Designing a minibinder against a Natrialba TRAM domain

The most distinctive residue of this site is a proline in a target loop, flanked by serine and leucine. The target is a TRAM domain-containing protein from Natrialba, and the binder is a helical protein of 94 residues. Binding was never measured; every structure and effect here comes from a prediction.

Target sequence: MTAIRDELAIAVGVGDRFCVEVAQCEGTLVATHPREGSPLDIAVVEGIDQLEGVPATPVEVEIEPRIVEDYVVGRLVAVDCSTPDLP

Starting binder: NLAEELDAAIEEEGEREKNANGGTLSSKAFQRVFLIKALRAPNIDRFSLSEVISRFAVVARRALRRYGRRRARFPRSTHRDFRRFLLRHRRRRQ

This is the structural model for those sequences.
């Protein structure tokens, strides 16, 4: 499984989970990508129905293989982080 | 083919930046446009990672000549930085 689309997706973190701080930008939750040098940042647009507002602390997000505008899509996995290696 | 699509997308983005903002295409914006087009290309899987990186180098060199008269905005390291990012993170969770 060395298809180039998969290699590019893995490089931006698709399928991986990250602990990220989110901020609202024009009604969308966005986060700076924790991988240094990433050309794409994250739009957290999935799994957010349970949120009551903009989280004040880092949340756990899994990267999905989709792009919205200039962002890679992230899915909210948890409102508190379980990942030990924070950026 | 992918190489032509990438060249066209970069020229379109560079022209858009020039017309709308009077500016030049930044290194990060260039890398972002290239990566988005590659991820969306219907036949991207015909290429190896090394071929994609080689195509990036060609397109980046052309963009440098066309848009990057002030090298601080579009540094020559753009290709090396993009390649390093892709190779560094390709199997990080193994």
């Amino acid at each position: 499984m060395t298809a180039i689309r998969d290699e590019l997706a893995i490089a931006v973190g698709v399928g991986d989970r990250f602990c990220v701080e989110v901020a609202q930008c024009e009604g969308t939750l966005v986060a700076t990508h924790p991988r240094e040098g990433s050309p794409l940042d994250i739009a957290v647009v999935e799994g957010i129905d349970q949120l009551e507002g903009v989280p004040a602390t880092p949340v756990e997000v899994e990267i999905e293989p989709r792009i919205v505008e200039d962002y890679v899509v992230g899915r909210l996995v948890a409102v508190d982080c379980s990942t030990p290696d924070l950026p | 083919n992918l190489a032509e699509e990438l060249d066209a997308a970069i020229e379109e983005e560079g022209e858009r930046e020039k017309n709308a903002n009077g500016g030049t295409l930044s290194s990060k914006a260039f890398q972002r446009v290239f990566l988005i087009k590659a991820l969306r290309a219907p036949n991207i899987d015909r290429f190896s990672l090394s071929e994609v990186i080689s195509r990036f180098a060609v397109v980046a060199r052309r963009a440098l000549r066309r848009y990057g008269r002030r090298r601080a905005r579009f540094p020559r390291s753009t290709h090396r930085d993009f390649r390093r990012f892709l190779l560094r993170h390709r199997r990080r969770r193994q």

At the start, binder helices 2 and 4 met at that proline, target P39, while the loop after helix 2 lay against target I4 and R5. Each mutant of the binder was compared with the reference, the best design up to that point.

1. Following Q31A, I36L and I44V, predicted binding was reduced. Binder Q31 had touched target P39, I36 had lain against target L40, I67 and D70, and I44 against target I4 and R5. The mutant could not be placed reliably, so its contacts were unknown.

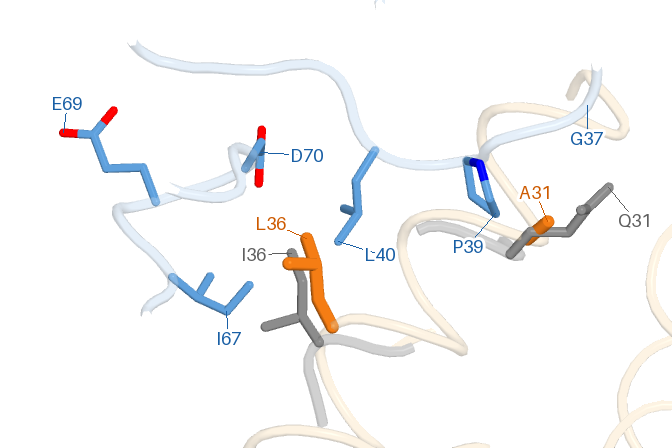
I36L and Q31A near target P39, L40, I67 and D70, with old side chains gray, new ones orange and target residues blue. Throughout, dashed lines are the polar contacts of just the one model drawn; the discussion ignores those that don't recur across predictions.

2. F47I, L49F and R93H appeared to leave predicted binding about the same. Binder position 47 still grazed target I4, F49 covered it as L49 had, and H93 reached target I10. The hydrophobic contact at I4 seemed to accept either leucine or phenylalanine.

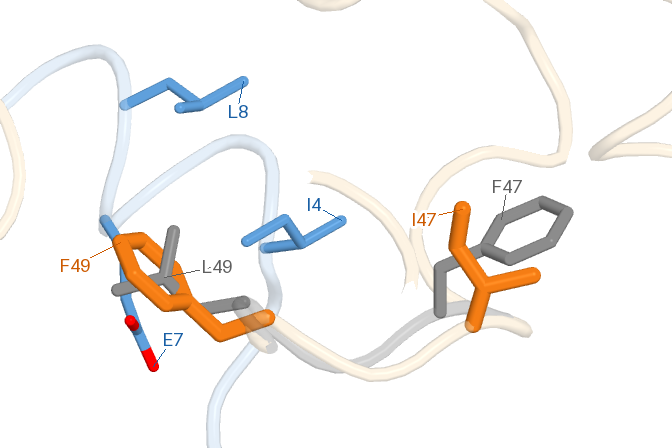
L49F and F47I beside target I4, E7 and L8.

3. R32V, A41Y and I44Y versus the reference gave the reference a large predicted advantage. Binder R32 had spanned target P39, L40 and D70, a reach valine lacks. Two bulky tyrosines may also have crowded the binder loop beside target I4 and R5, but no dependable pose emerged.

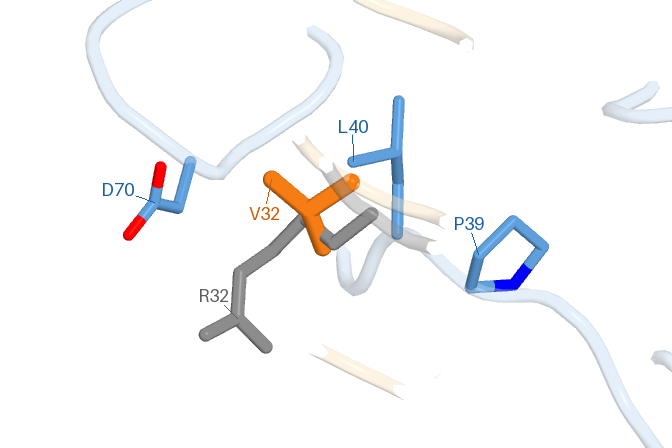
R32V with target P39, L40 and D70.

4. P42E, F85L and H89Q likely disfavored complex formation strongly, and the mutant's placement was uncertain. Binder P42 had only brushed target R5, and H89 had touched target A11 and R35. F85 had covered target A11, V12 and G37 through P39, a broad surface that leucine might fill poorly.

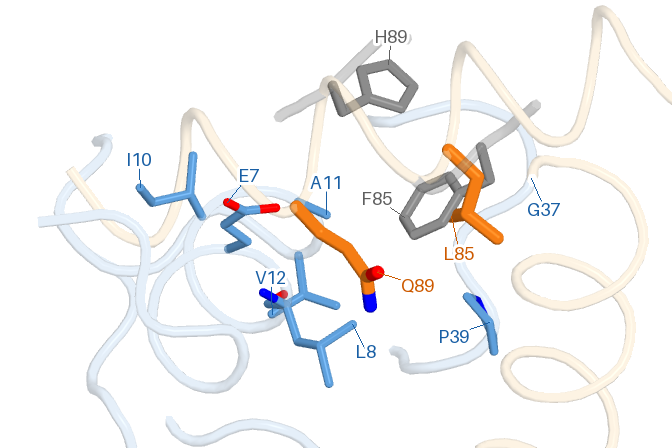
F85L and H89Q overlaid on the reference pose, near target A11, V12, G37 and P39.

5. Following D45N and F85I, predicted binding fell sharply, with no trustworthy pose. Binder D45 had hydrogen-bonded to the backbone of target I4 and R5, a role that suits a charged carboxylate. The ring of F85 was again lost, though either mutation could have been responsible.

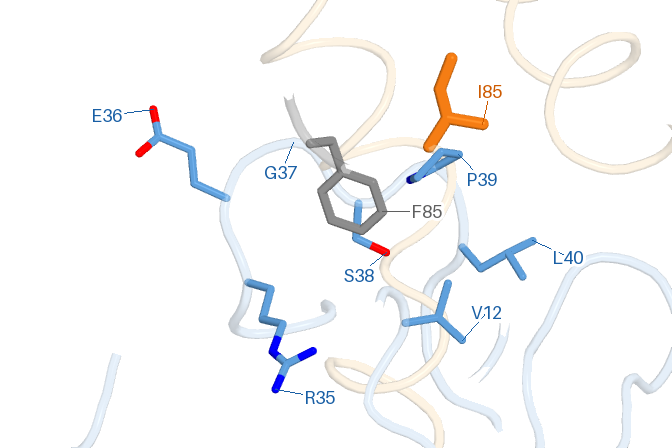
F85I overlaid on the reference pose, near target V12 and G37 through L40.

6. Q31S, A38L and H89Y appeared to improve predicted binding, and this mutant became the reference. Binder S31 stayed on target P39, L38 grazed target I4 rather than L8, and Y89 kept target R35 but left A11. Binder K28 gained a salt bridge to target D41, which may have helped, although contacts with target L40 and R5 were lost.

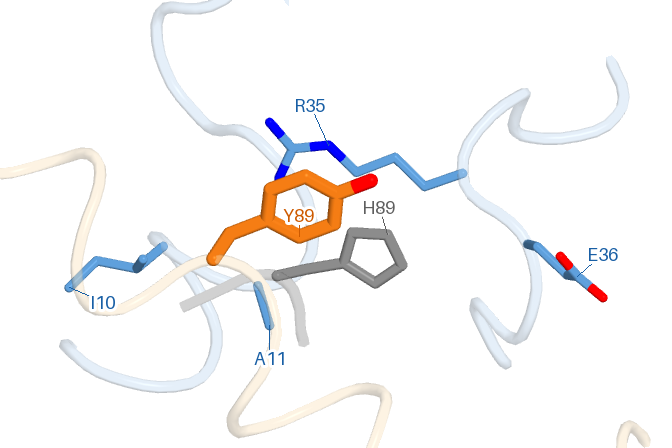
H89Y beside target A11 and R35.

7. I36E, L39I and D45N lost to the reference by a wide predicted margin. Binder I36 had rested against target D70, and E36 put a negative charge there, plausibly causing repulsion. Binder I39 still touched target L8 and hydrogen-bonded to R5 through its backbone, while N45 met target T2.

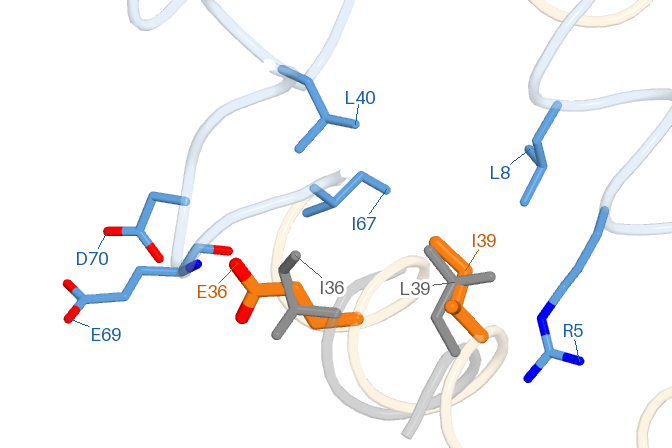
L39I and I36E among target R5, L8, I67 and D70.

8. K37L, L39I and R40F likely weakened the complex greatly, leaving no credible pose. Binder K37 had lacked a lasting contact, R40 had skimmed target E69, and L39 had lain on target R5 and L8. Isoleucine branches near the backbone and may have suited this helix less well than leucine.

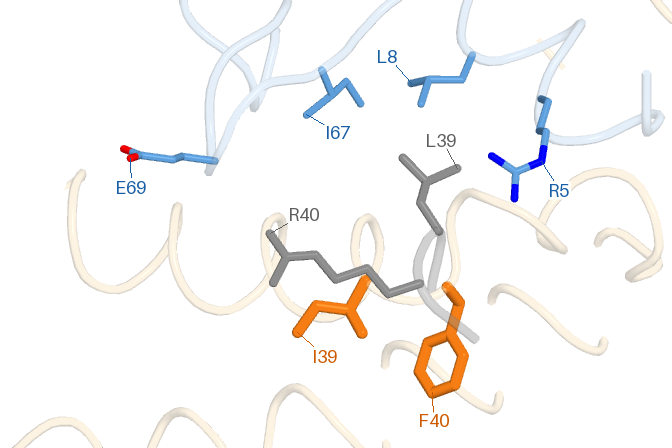
L39I and R40F overlaid on the reference pose, near target R5, L8, I67 and E69.

9. Following S31E, I44V and G68S, predicted binding dropped steeply. Binder E31 still touched target P39, V44 still met target I4 and R5, and position 68 remained off the interface. Binder L49 left target E7, but other contacts were gained, so the interface did not explain the drop.

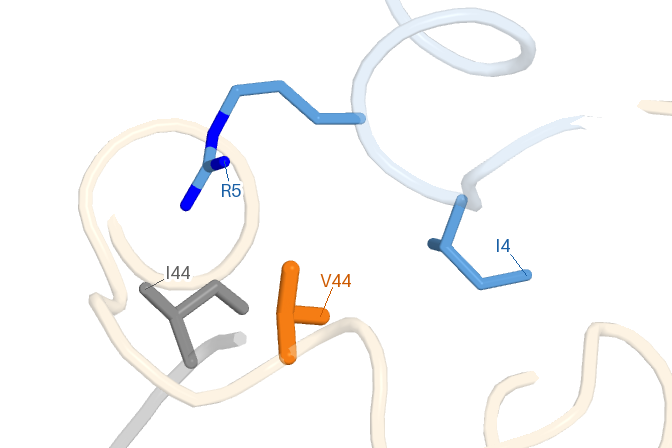
I44V beside target I4 and R5.

10. R32N and R40H appeared to have little effect on predicted binding. Binder R32 had formed a salt bridge with target D70, whereas N32 hydrogen-bonded to the backbone of target P39 and D70, perhaps compensating. H40 gave up only a faint contact with target E69. The reference stood.

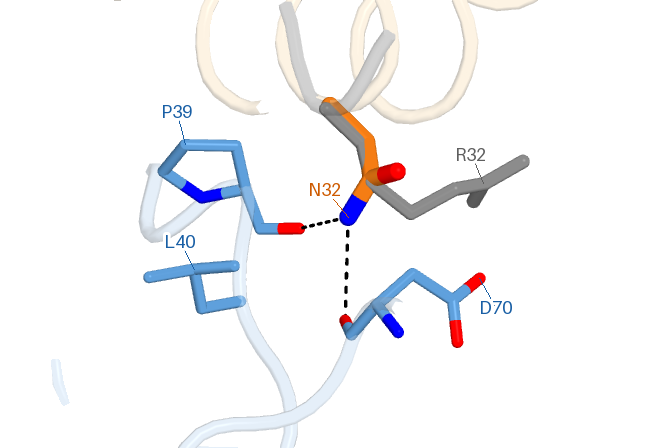
R32N with target P39, L40 and D70.

11. L35E and R93W versus the reference gave the reference a large predicted lead, and the mutant could not be positioned with confidence. Binder R93 had held no stable contact, but L35 had sat against target P39. A carboxylate on that nonpolar surface would probably pay heavily for shedding water.

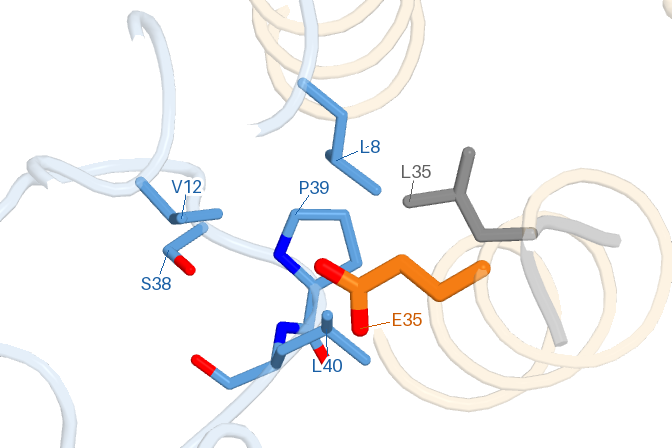
L35E overlaid on the reference pose, near target L8, P39 and L40.

12. R32K, F47D and L49Y likely disfavored binding by a large margin. Binder K32 kept the salt bridge to target D70 but exchanged target P39 for L40, and Y49 added target I4 to its E7 contact. D47 brought a charge near the hydrophobic I4, a possible cost, though the contacts offered no clear explanation.

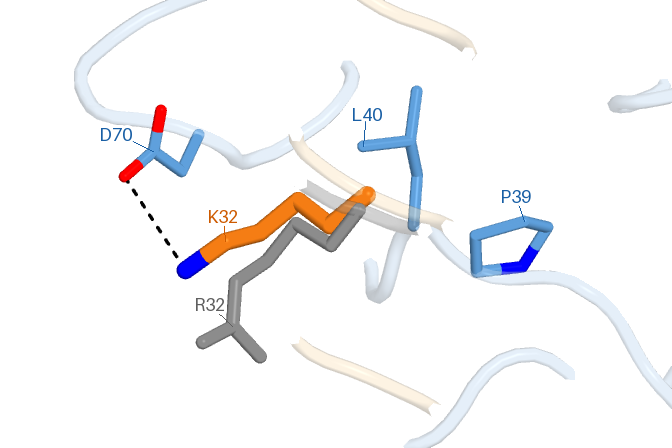
R32K with target P39, L40 and D70.

13. Following I36L, N43D and L64H, predicted binding was essentially unaltered. Binder L36 touched target L40, I67 and D70, where I36 had touched only D70, and positions 43 and 64 stayed out of contact. Broader packing did not bring a gain, and the reference was kept.

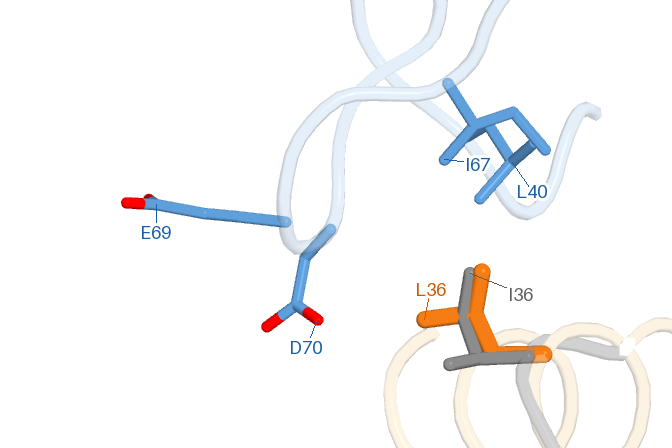
I36L among target L40, I67 and D70.

14. L35A, R88H and R93V appeared to impair predicted binding severely, and no reliable pose was found. Binder R88 had lightly touched target E36, and R93 had no regular partner. Alanine at 35 probably left target P39 less covered. Both mutants lacking L35 had also changed R93, so leucine's importance remained an inference.

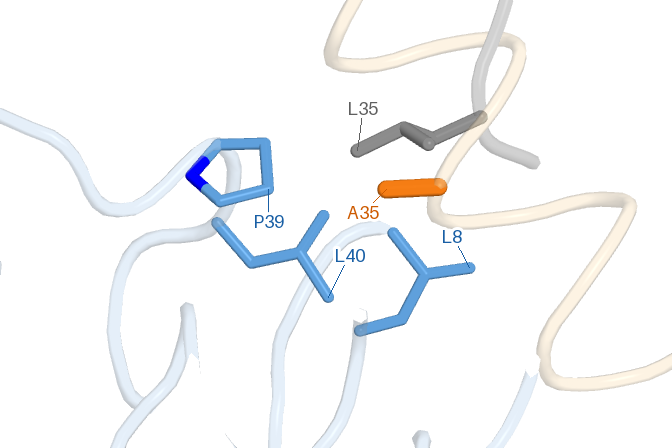
L35A beside target L8, P39 and L40.

15. E13A, G14L and I44V versus the reference gave the mutant the predicted advantage, making it the new reference. Binder V44 touched target I4 and R5 more lightly than I44, and binder R40 gained a hydrogen bond to the target E69 backbone. Binder positions 13 and 14 made no contact, but alanine and leucine may have steadied helix 1. I44V had also appeared in two weaker mutants, so its own contribution was unclear.

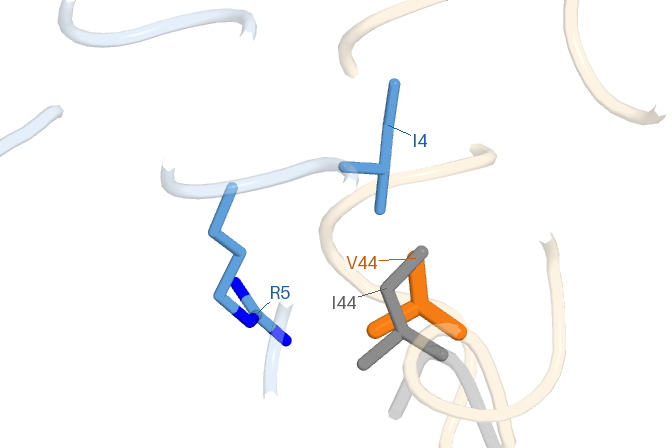
I44V against target I4 and R5.

16. L39W and D81R likely favored complex formation, and both were carried into the reference. Binder W39 kept leucine's backbone hydrogen bond to target R5 and its contact with L8, while adding target A9, V12, P65 and I67. The large indole plausibly filled a hydrophobic pocket that leucine only partly occupied. Binder R81 merely brushed target G37, and R32 lost its salt bridge to target D70.

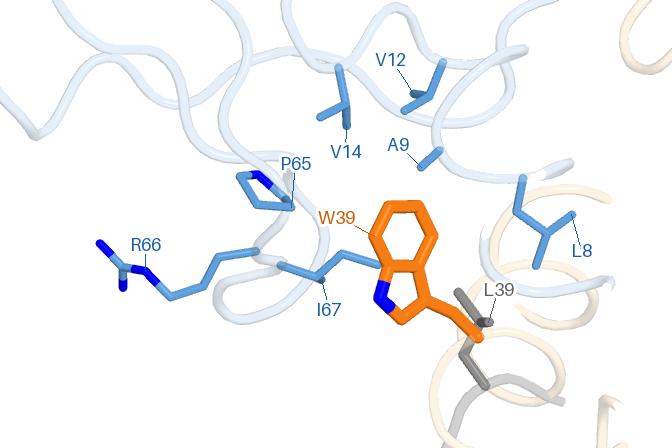
L39W among target L8, A9, V12, P65 and I67.

17. Following W39L, V44I and A63V, predicted binding was greatly reduced. Binder L39 retained target R5, L8 and I67 but lost A9, V12 and P65. I44 regained target R5, and position 63 stayed away from the target. Since R81 remained, this supported tryptophan as the source of the preceding gain, without isolating it.

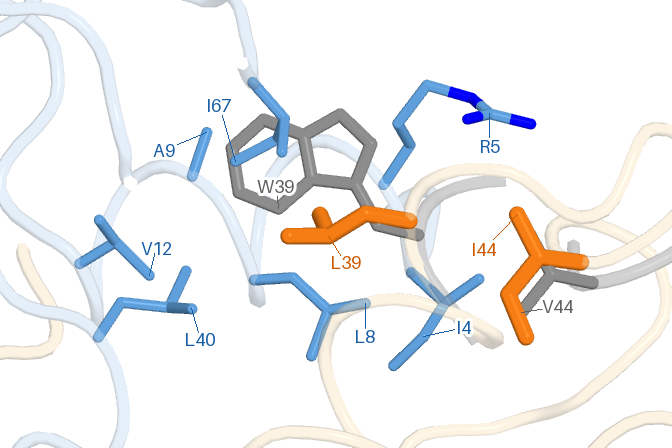
W39L and V44I near target I4, R5, L8, V12 and I67.

The best design was mutant 16, carrying E13A, G14L, Q31S, A38L, L39W, I44V, D81R and H89Y. Its interface was modelled with confidence, and it was predicted to bind far better than the start.

Final binder: NLAEELDAAIEEALEREKNANGGTLSSKAFSRVFLIKLWRAPNVDRFSLSEVISRFAVVARRALRRYGRRRARFPRSTHRRFRRFLLRYRRRRQ

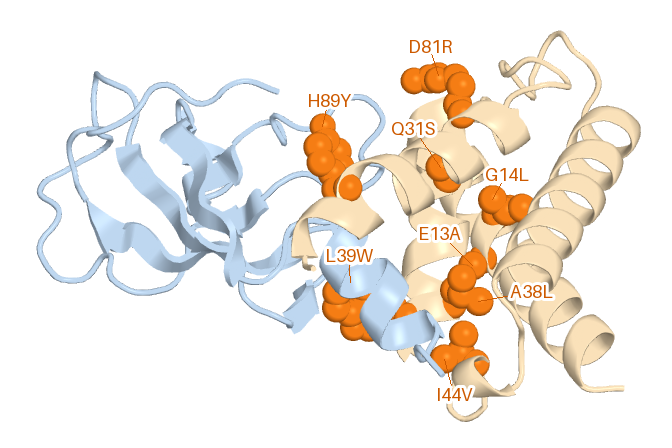
The whole final complex, with the target pale blue, the binder pale orange and side chains changed from the start as orange spheres.

The predictions favored a hydrophobic center: tryptophan at binder 39 against target L8, A9, V12, P65 and I67, with leucine at 35 and phenylalanine at 85 around target P39. Binder 36 suited isoleucine or leucine, and nonpolar residues at 38, 44, 49 and 52 covered target I4. Polar partners lined the edges, with binder D45 at target R5, K28 at D41, R88 at E36 and R90 at E7. Binder 32 tolerated arginine or asparagine near target D70.

Because mutations came in groups, the warnings are tentative. The predictions favored avoiding acidic residues at binder 31, 35, 36 and 47, smaller side chains at 35, 39 and 85, and bulky rings at 41 and 44.